Minibinder design against a TetR family transcriptional regulator from Actinomycetota

Target sequence, possibly one domain of the protein: MRTHGWAGATPANDDEAVARILAAARTAIDRSGSEFSIAEVARELGVTRQTVYRYFPSAESLLTATAVAQTGHFLDVLAEHLSDIRDPATAVVEGIAYTLERLPHEKYLNLLLTPGRAGAFSAGVTSDTALTFGRSILQRFAVDWTAAGLSGADLDELVEHMLRIVQSFVVDPGRPPRGGAELRRYLTTWVAPAMDRRSDVDH

Starting binder: NAVVRAILIYLRRKKNDPSSLLSALFYALVAAALGAEDEDDEETRRELDEIEEILREIFGDEYADEFRRIRGR

Predicted structure:
């Protein structure tokens, strides 16, 4: 079974080596969560731990790289799910609710969104990264945000508001956690009216 | 920075796939945020420069300039 490493299929270059390490890390993280070890990844690849450390100096850096790669794919799926919503209030409610409902099934996104873990949002939801990201998600909706009374700074404020709500539910989902129709009713009651008020002002 | 390098590798493989546009932007923004701490490292700087060029090719000047601003450039 054991060969000259890499199960006898030595990577042609460093880029291929990194890609294989990420794939093995995904398998190890799926099995062991954030407590996976570099030893697990090395064993899966048929290499030494030193070989893996050459590309990823810590388990934390490998966890972060793997989580970023997997989260991007989910975001494309999320955007496709939301792309046909045209009503601003519905877009806000469903954008928050669908994201929150998927988090238990998207361990990598959860890792990136949890403060103090290896996440792109560890600096907070008001960082330039978070706001630019949130704006690009909103732009994937079929909603004409300008016609809804949200342009420039107002749209950025909406992005911040939605991210704060998502982050709040990530940190403390409630006792018991809200989901499904109950979550959507909650958001429709307390979040969606801000969209109606702005629309009423513009009419 | 090992995370920035991993992101660059993933972007190279995805840049010609229209279904990956949101993920390409997400990867670039994460790389800008993480790489800002390591701009002194020449390898990281080169990797960030290449990510910026991929963004410019896919999305045009506005997103590439936003990436540059997030880097602190």
């Amino acid at each position: 079974m054991r060969t000259h490493g890499w199960a006898g299929a030595t990577p042609a270059n460093d880029d291929e080596a990194v890609a294989r390490i990420l794939a093995a890390a995904r398998t190890a993280i799926d099995r062991s969560g954030s407590e996976f070890s570099i030893a697990e990844v090395a064993r899966e690849l048929g290499v030494t731990r030193q070989t893996v450390y050459r590309y990823f100096p810590s388990a934390e850096s490998l966890l972060t790289a793997t989580a970023v790669a997997q989260t991007g794919h989910f975001l494309d799926v999320l955007a496709e799910h939301l792309s046909d919503i045209r009503d601003p209030a519905t877009a806000v409610v469903e954008g928050i609710a669908y994201t929150l409902e998927r988090l238990p099934h998207e361990k990598y996104l959860n890792l990136l969104l949890t403060p103090g873990r290896a996440g792109a949002f560890s600096a907070g939801v008001t960082s330039d990264t978070a706001l630019t990201f949130g704006r690009s998600i909103l732009q994937r909706f079929a909603v004409d945000w300008t016609a809804a009374g949200l342009s420039g700074a107002d749209l950025d404020e909406l992005v911040e508001h939605m991210l704060r709500i998502v982050q709040s539910f990530v940190v403390d989902p409630g006792r018991p956690p809200r989901g499904g129709a109950e979550l959507r009713r909650y958001l429709t009651t307390w979040v969606a009216p801000a969209m109606d008020r702005r629309s009423d002002v513009d009419h | 920075n090992a995370v920035v390098r991993a992101i660059l590798i993933y972007l190279r493989r995805k840049k010609n796939d229209p279904s990956s546009l949101l993920s390409a932007l997400f990867y670039a923004l994460v790389a800008a945020a993480l790489g800002a701490e390591d701009e002194d490292d020449e390898e990281t700087r080169r990797e960030l420069d290449e990510i910026e060029e991929i963004l410019r090719e896919i999305f045009g000047d506005e997103y590439a300039d936003e990436f540059r601003r997030i880097r602190g450039r």

All structures and binding effects described here are computed, and none has been measured.

Candidate 1. S20H/L21K alters the binder where a loop enters helix 2, and both original residues only graze target D76. Should the binder carry this pair, its affinity for the target is predicted to rise. H20 hydrogen bonds to D76, and K21 lies lightly against target D76 and R140. Polar side chains probably suit this charged patch, though neither replacement is tested alone. This candidate becomes the current lead.

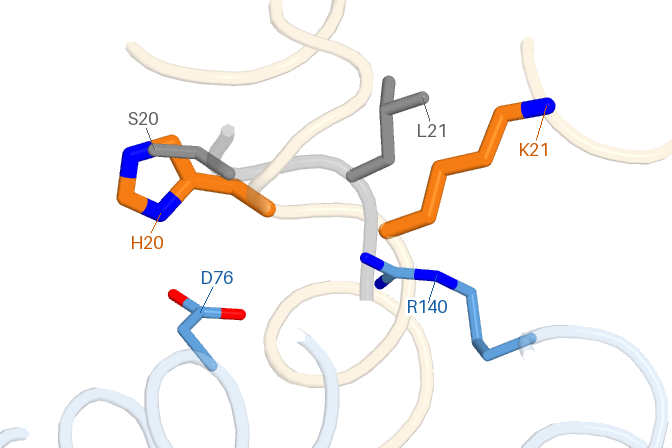
S20H/L21K beside target D76 and R140, with old side chains in gray, new ones in orange and target residues in blue. Only one of the repeated predictions is pictured each time, with dashes for its possible hydrogen bonds; the text follows the consensus of the predictions, so the two can differ.

Candidate 2. A6G/L22P replaces binder A6, which rests on target F56 from helix 1, and binder L22, which meets target L75, A79, F133 and I137 from helix 2. The change seems, by prediction, to hurt badly, and the current lead stays. No reliable bound arrangement emerges. Glycine loosens helices and proline lacks a backbone amide hydrogen, so either could disturb a binding helix while also removing nonpolar contact.

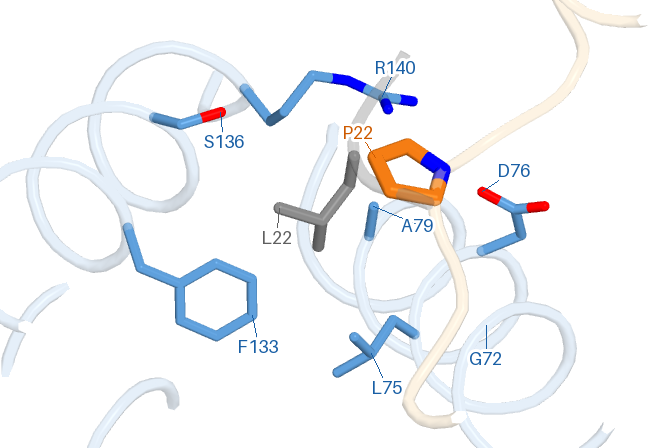
L22P, overlaid on the earlier design's pose, near target L75, A79 and F133.

Candidate 3. A2V/R69H changes binder A2, which sits against target F56, and R69 in helix 4, which forms a salt bridge with target D128. Introduced into the binder, the pair gives a computed affinity that is compromised, so it is dropped. V2 meets target P57 in place of F56, and H69 hydrogen bonds to D128 without the salt bridge. Binder E66 gains a salt bridge to target R135, but H20 loses its bond to D76. The weaker charge pairing or the branched valine could be responsible.

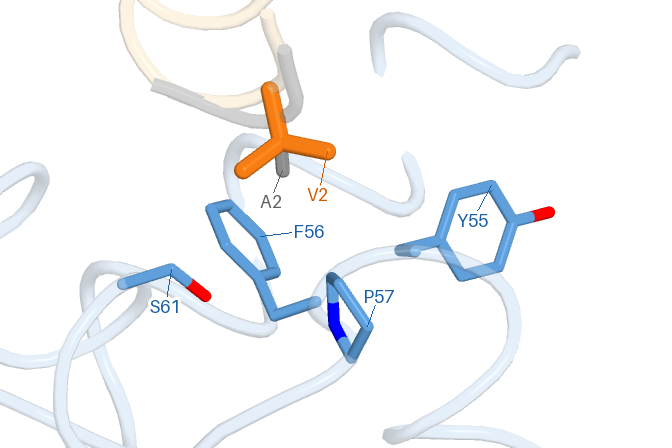
A2V beside target Y55, F56, P57 and S61.

Candidate 4. F26G removes a ring in binder helix 2 that nestles among target V68, T71, G72, L75, F121 and F133. Should the binder carry F26G, its affinity is expected to fall steeply, and the current lead is kept. G26 barely reaches F133. New contacts form with target H73 and D76, while binder A6 leaves target F56 and binder L22 leaves target I137. Emptying this largely hydrophobic pocket appears to unsettle the wider interface, and glycine may also weaken the helix.

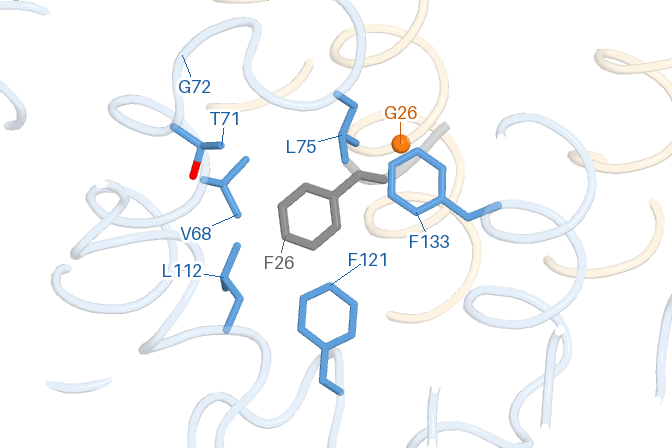
F26G among target V68, T71, L75, F121 and F133.

Candidate 5. A2L/L34Q enlarges binder A2, next to target F56, and puts a polar residue in place of helix 2's L34, which only brushes target T64. The change seems to do heavy damage in the predictions and is not kept. The binder has no dependable placement on the target. Leucine may crowd the target's F56 loop, or glutamine may weaken the binder's own packing, but the pair cannot separate these possibilities.

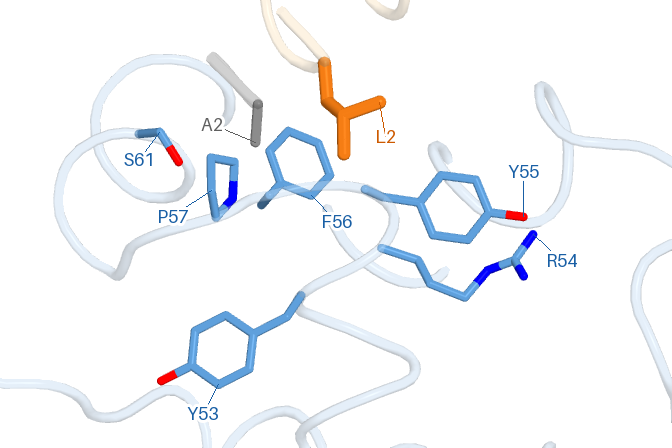
A2L near target Y55, F56, P57 and S61.

Candidate 6. L22F/E66R replaces binder L22, in contact with target L75, A79, F133 and I137, and helix 4's E66, which lies near the like charge of target D128. Introduced into the binder, these replacements give a predicted affinity that is roughly conserved, leaving the current lead in place. F22 keeps the leucine's partners and adds target S136 and R140. R66 hydrogen bonds to target T132 and forms a salt bridge with D156, but approaches the positive R135. Position 22 apparently has room for a ring, while position 66 may simply trade one repulsion for another.

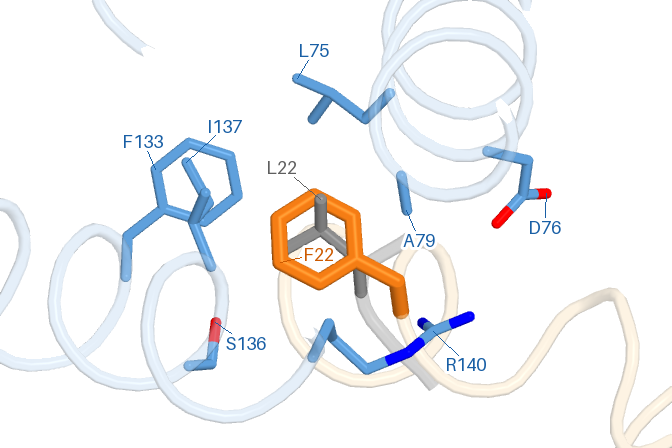
L22F among target L75, A79, F133, S136, I137 and R140.

Candidate 7. V3A/F26L shrinks binder V3, which lies on target S61, T64 and A65, and binder F26, in the pocket between target V68 and F133. Should the binder carry both, its modelled affinity will drop sharply, so neither is retained. No convincing complex is predicted. Leucine is hydrophobic but may fill the pocket less well than a flat ring, which would agree with F26G. The trimmed contact at position 3 could also contribute.

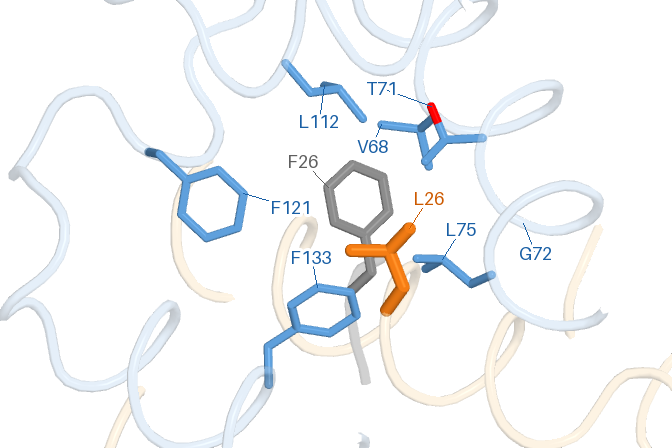
F26L among target V68, T71, L75, F121 and F133.

Candidate 8. I9N puts an amide into binder helix 1, where isoleucine leans on target D15 and V18. The I9N change seems to hurt predicted binding severely and is discarded. N9 still touches D15 but loses V18. Farther away, binder L29 and Y63 lose contact with target T129 and T132, respectively. Position 9 probably needs a nonpolar side chain to cover V18, and asparagine is also a poorer helix former.

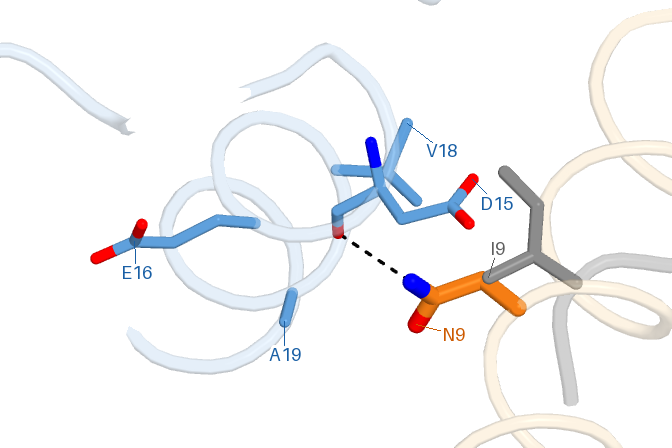
I9N beside target D15, E16, V18 and A19.

Candidate 9. A2P/L29K alters binder A2, beside target F56, and L29 in helix 2, which rests against target T129 and F133. Introduced into the binder, the pair gives an expected affinity that is badly compromised, and the current lead stands. The bound position becomes too uncertain to read contacts from. A charge against F133 is a plausible cause, since proline is often tolerated at the start of a helix. Still, the other candidates that change A2 also fare poorly, so A2P cannot be cleared.

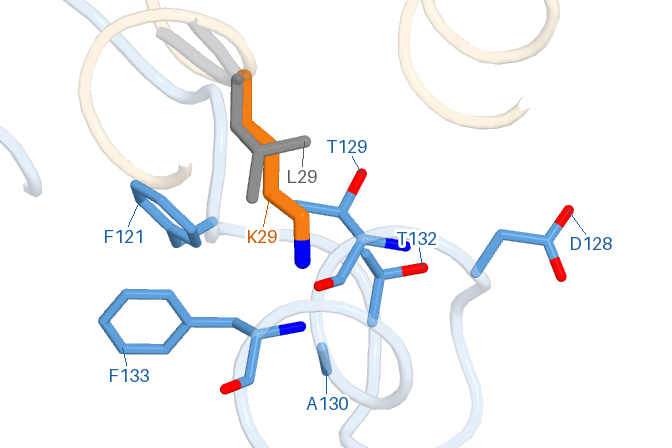
L29K, superimposed on the earlier design's pose, near target F121, T129, T132 and F133.

Candidate 10. I7V/Y27F shortens binder I7, which contacts target V68, and takes the hydroxyl from binder Y27, which lies along target V68, A69 and G72 and hydrogen bonds to the A69 backbone. Should the binder carry this pair, its affinity is predicted to fall a long way, and the pair is set aside. V7 makes no lasting target contact. F27 keeps the ring's contacts without the hydrogen bond, and binder H20 loses its bond to target D76. Both replacements loosen the hold on the same target helix, so either may explain the loss.

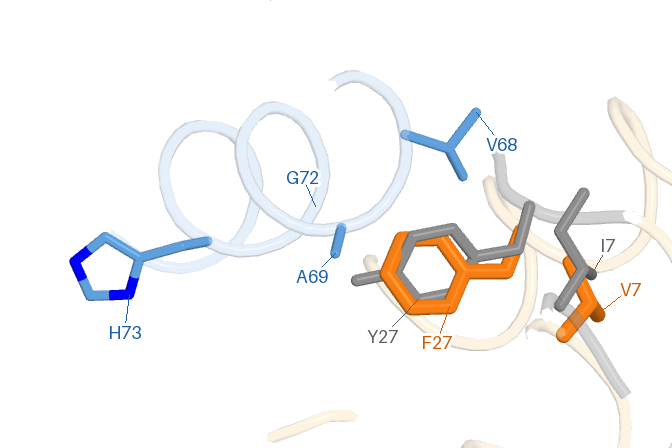
I7V/Y27F along target V68, A69, G72 and H73.

Candidate 11. Y10L replaces a tyrosine in binder helix 1 that touches target L22 and A69. The Y10L change seems to help predicted binding, and this candidate becomes the current lead. L10 keeps contact with A69. Elsewhere, binder E66 is no longer close to the like charge of target D128, and binder Y63 leaves target T132. The contacts do not clearly explain the gain, though a compact, helix-favoring leucine may fit this nonpolar spot more easily.

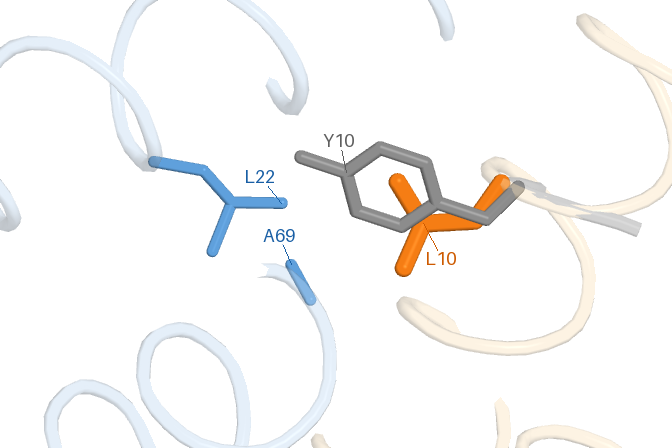
Y10L beside target L22 and A69.

Candidate 12. F26H puts a smaller, polar ring in place of binder F26, which contacts target V68, T71, L75, F121 and F133. Introduced into the binder, F26H gives a computed affinity that is greatly reduced, so phenylalanine stays. H26 hydrogen bonds to the V68 backbone and still meets T71, L75 and F133, but not F121. Binder R5 and E66 also lose their bonds to target D14 and T132, respectively. The new hydrogen bond probably cannot repay the burial of a polar group. Alongside the glycine and leucine results, this suggests that the pocket needs both bulk and hydrophobicity.

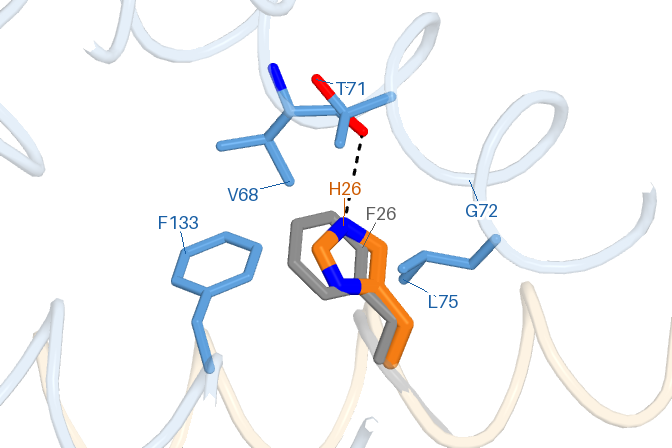
F26H among target V68, T71, G72, L75 and F133, with the old binder overlaid on the new pose.

Candidate 13. R5N/I9L changes binder R5, which forms a salt bridge with target D14, and binder I9, which lies against target D15 and V18. Should the binder carry both, its affinity is expected to hold about steady, and the current lead is unchanged. N5 gives up the bridge and only skims V18, L9 keeps both of the isoleucine's partners, and binder F26 gains contact with target L112. The bridge looks dispensable, and leucine appears to supply the nonpolar cover that asparagine lacks at position 9.

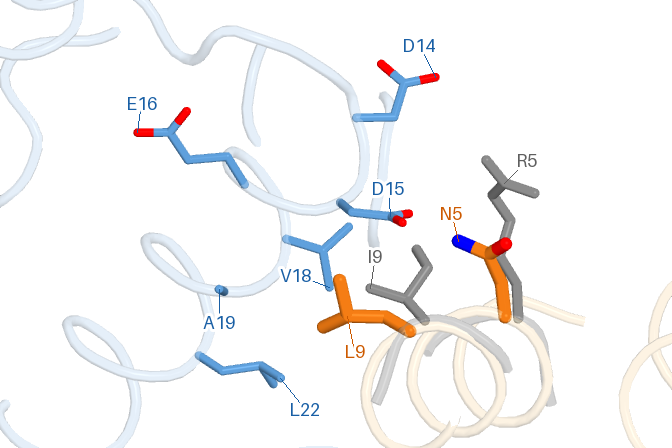
R5N/I9L near target D14, D15, V18 and A19.

Candidate 14. R73Y replaces the binder's last residue, a loop arginine with no persistent target contact. The R73Y change seems to do essentially nothing to predicted binding and is not adopted. Y73 also stays clear of the target, although binder V30 picks up contact with target V68. This tail probably lies too far from the interface to matter much.

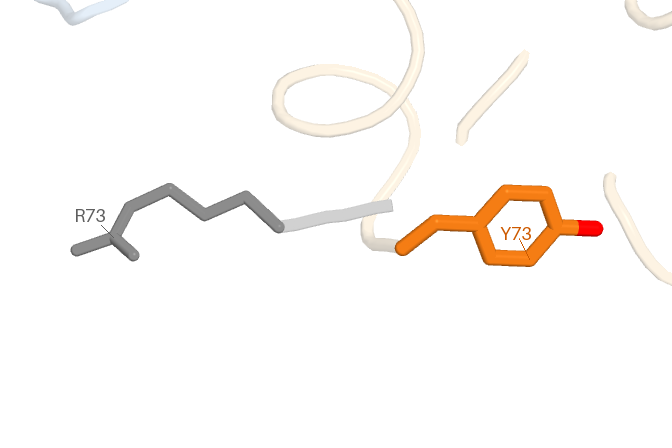
R73Y, with the old binder overlaid on the new pose and no target residue near enough to draw.

Candidate 15. Y63L/E66A alters binder helix 4, where Y63 lightly touches target S136 and Q139, and E66 hydrogen bonds to target T132. Introduced into the binder, the pair gives a modelled affinity that is largely conserved, and the current lead remains. Neither new residue stays in touch with the target. In helix 2, binder L22 gains a backbone hydrogen bond to target D76 and L25 meets target S136, while in helix 1 the R5 salt bridge lapses. The helix 4 contacts may be peripheral, or the gains on helix 2 may offset their loss.

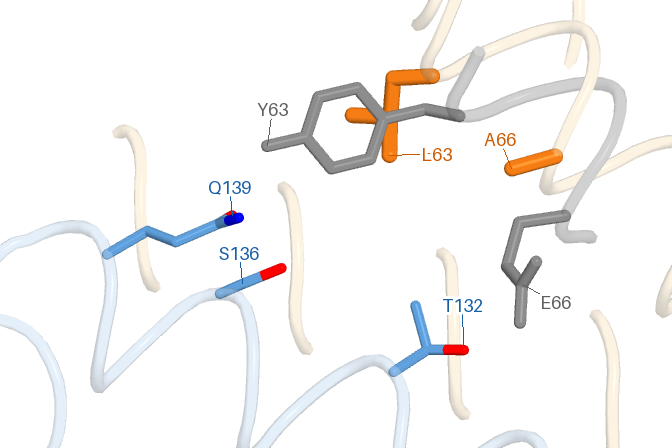
Y63L/E66A near target T132, S136 and Q139.

Candidate 16. I9V/L22V shortens binder I9, against target D15 and V18, and binder L22, against target L75, S136 and I137. Should the binder carry this pair, its affinity is predicted to rise, making it the current lead. V9 retains both partners. V22 keeps L75 and I137, leaves S136, and meets target A79 and R140, while the bridge from binder R5 to target D14 is lost. Smaller nonpolar side chains may let the helices seat more closely, but neither replacement can take the credit alone.

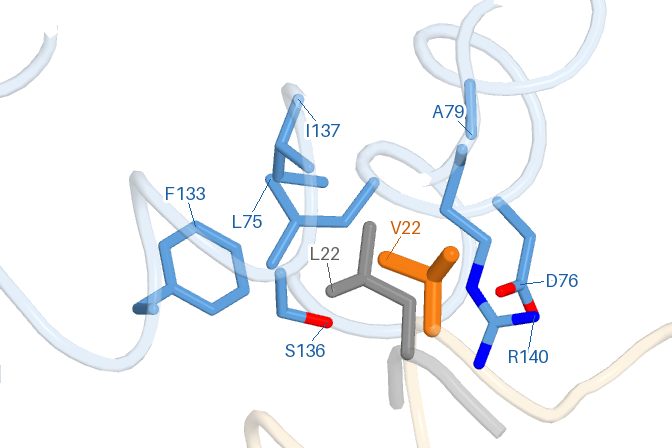
L22V among target L75, A79, S136, I137 and R140.

The best design overall is candidate 16, which carries I9V/Y10L/S20H/L21K/L22V. It is predicted to bind far better than the starting binder, and its interface is modelled with confidence.

Final binder: NAVVRAILVLLRRKKNDPSHKVSALFYALVAAALGAEDEDDEETRRELDEIEEILREIFGDEYADEFRRIRGR

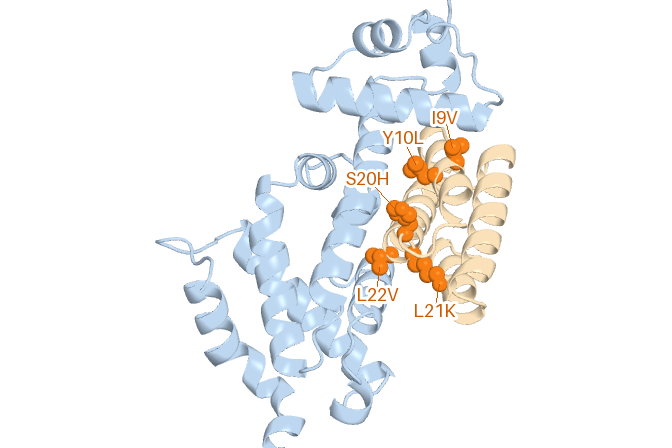
The final complex, with the target in pale blue, the binder in pale orange and side chains that differ from the start as orange spheres.

The predictions favor a binder whose helix 2 fills the hydrophobic surface around target V68, L75, F121 and F133. Phenylalanine at binder position 26 is the clearest preference, as every candidate that replaces it fares far worse. Around it, the favored design has a nonpolar residue at 22, where valine features in the best candidate and leucine and phenylalanine appear tolerated. It keeps L29 against target F133 and Y27 bonded to the target's A69 backbone, although the evidence for both comes from paired replacements. At the polar edge, binder H20 and S23 hydrogen bond to target D76, with K21 beside target R140.

On helix 1, the predictions favor an aliphatic side chain at 9 to cover target V18, and leucine over tyrosine at 10. Less certainly, they favor keeping A2 and A6 against target F56, V3 on target S61, T64 and A65, and I7 on target V68. Binder positions 5, 63, 66 and 73 look permissive, while the salt bridge from binder R69 to target D128 may be worth preserving. The predictions argue against small or polar residues at 26 and asparagine at 9, and more tentatively against a charge at 29 or glycine and proline within the binding helices.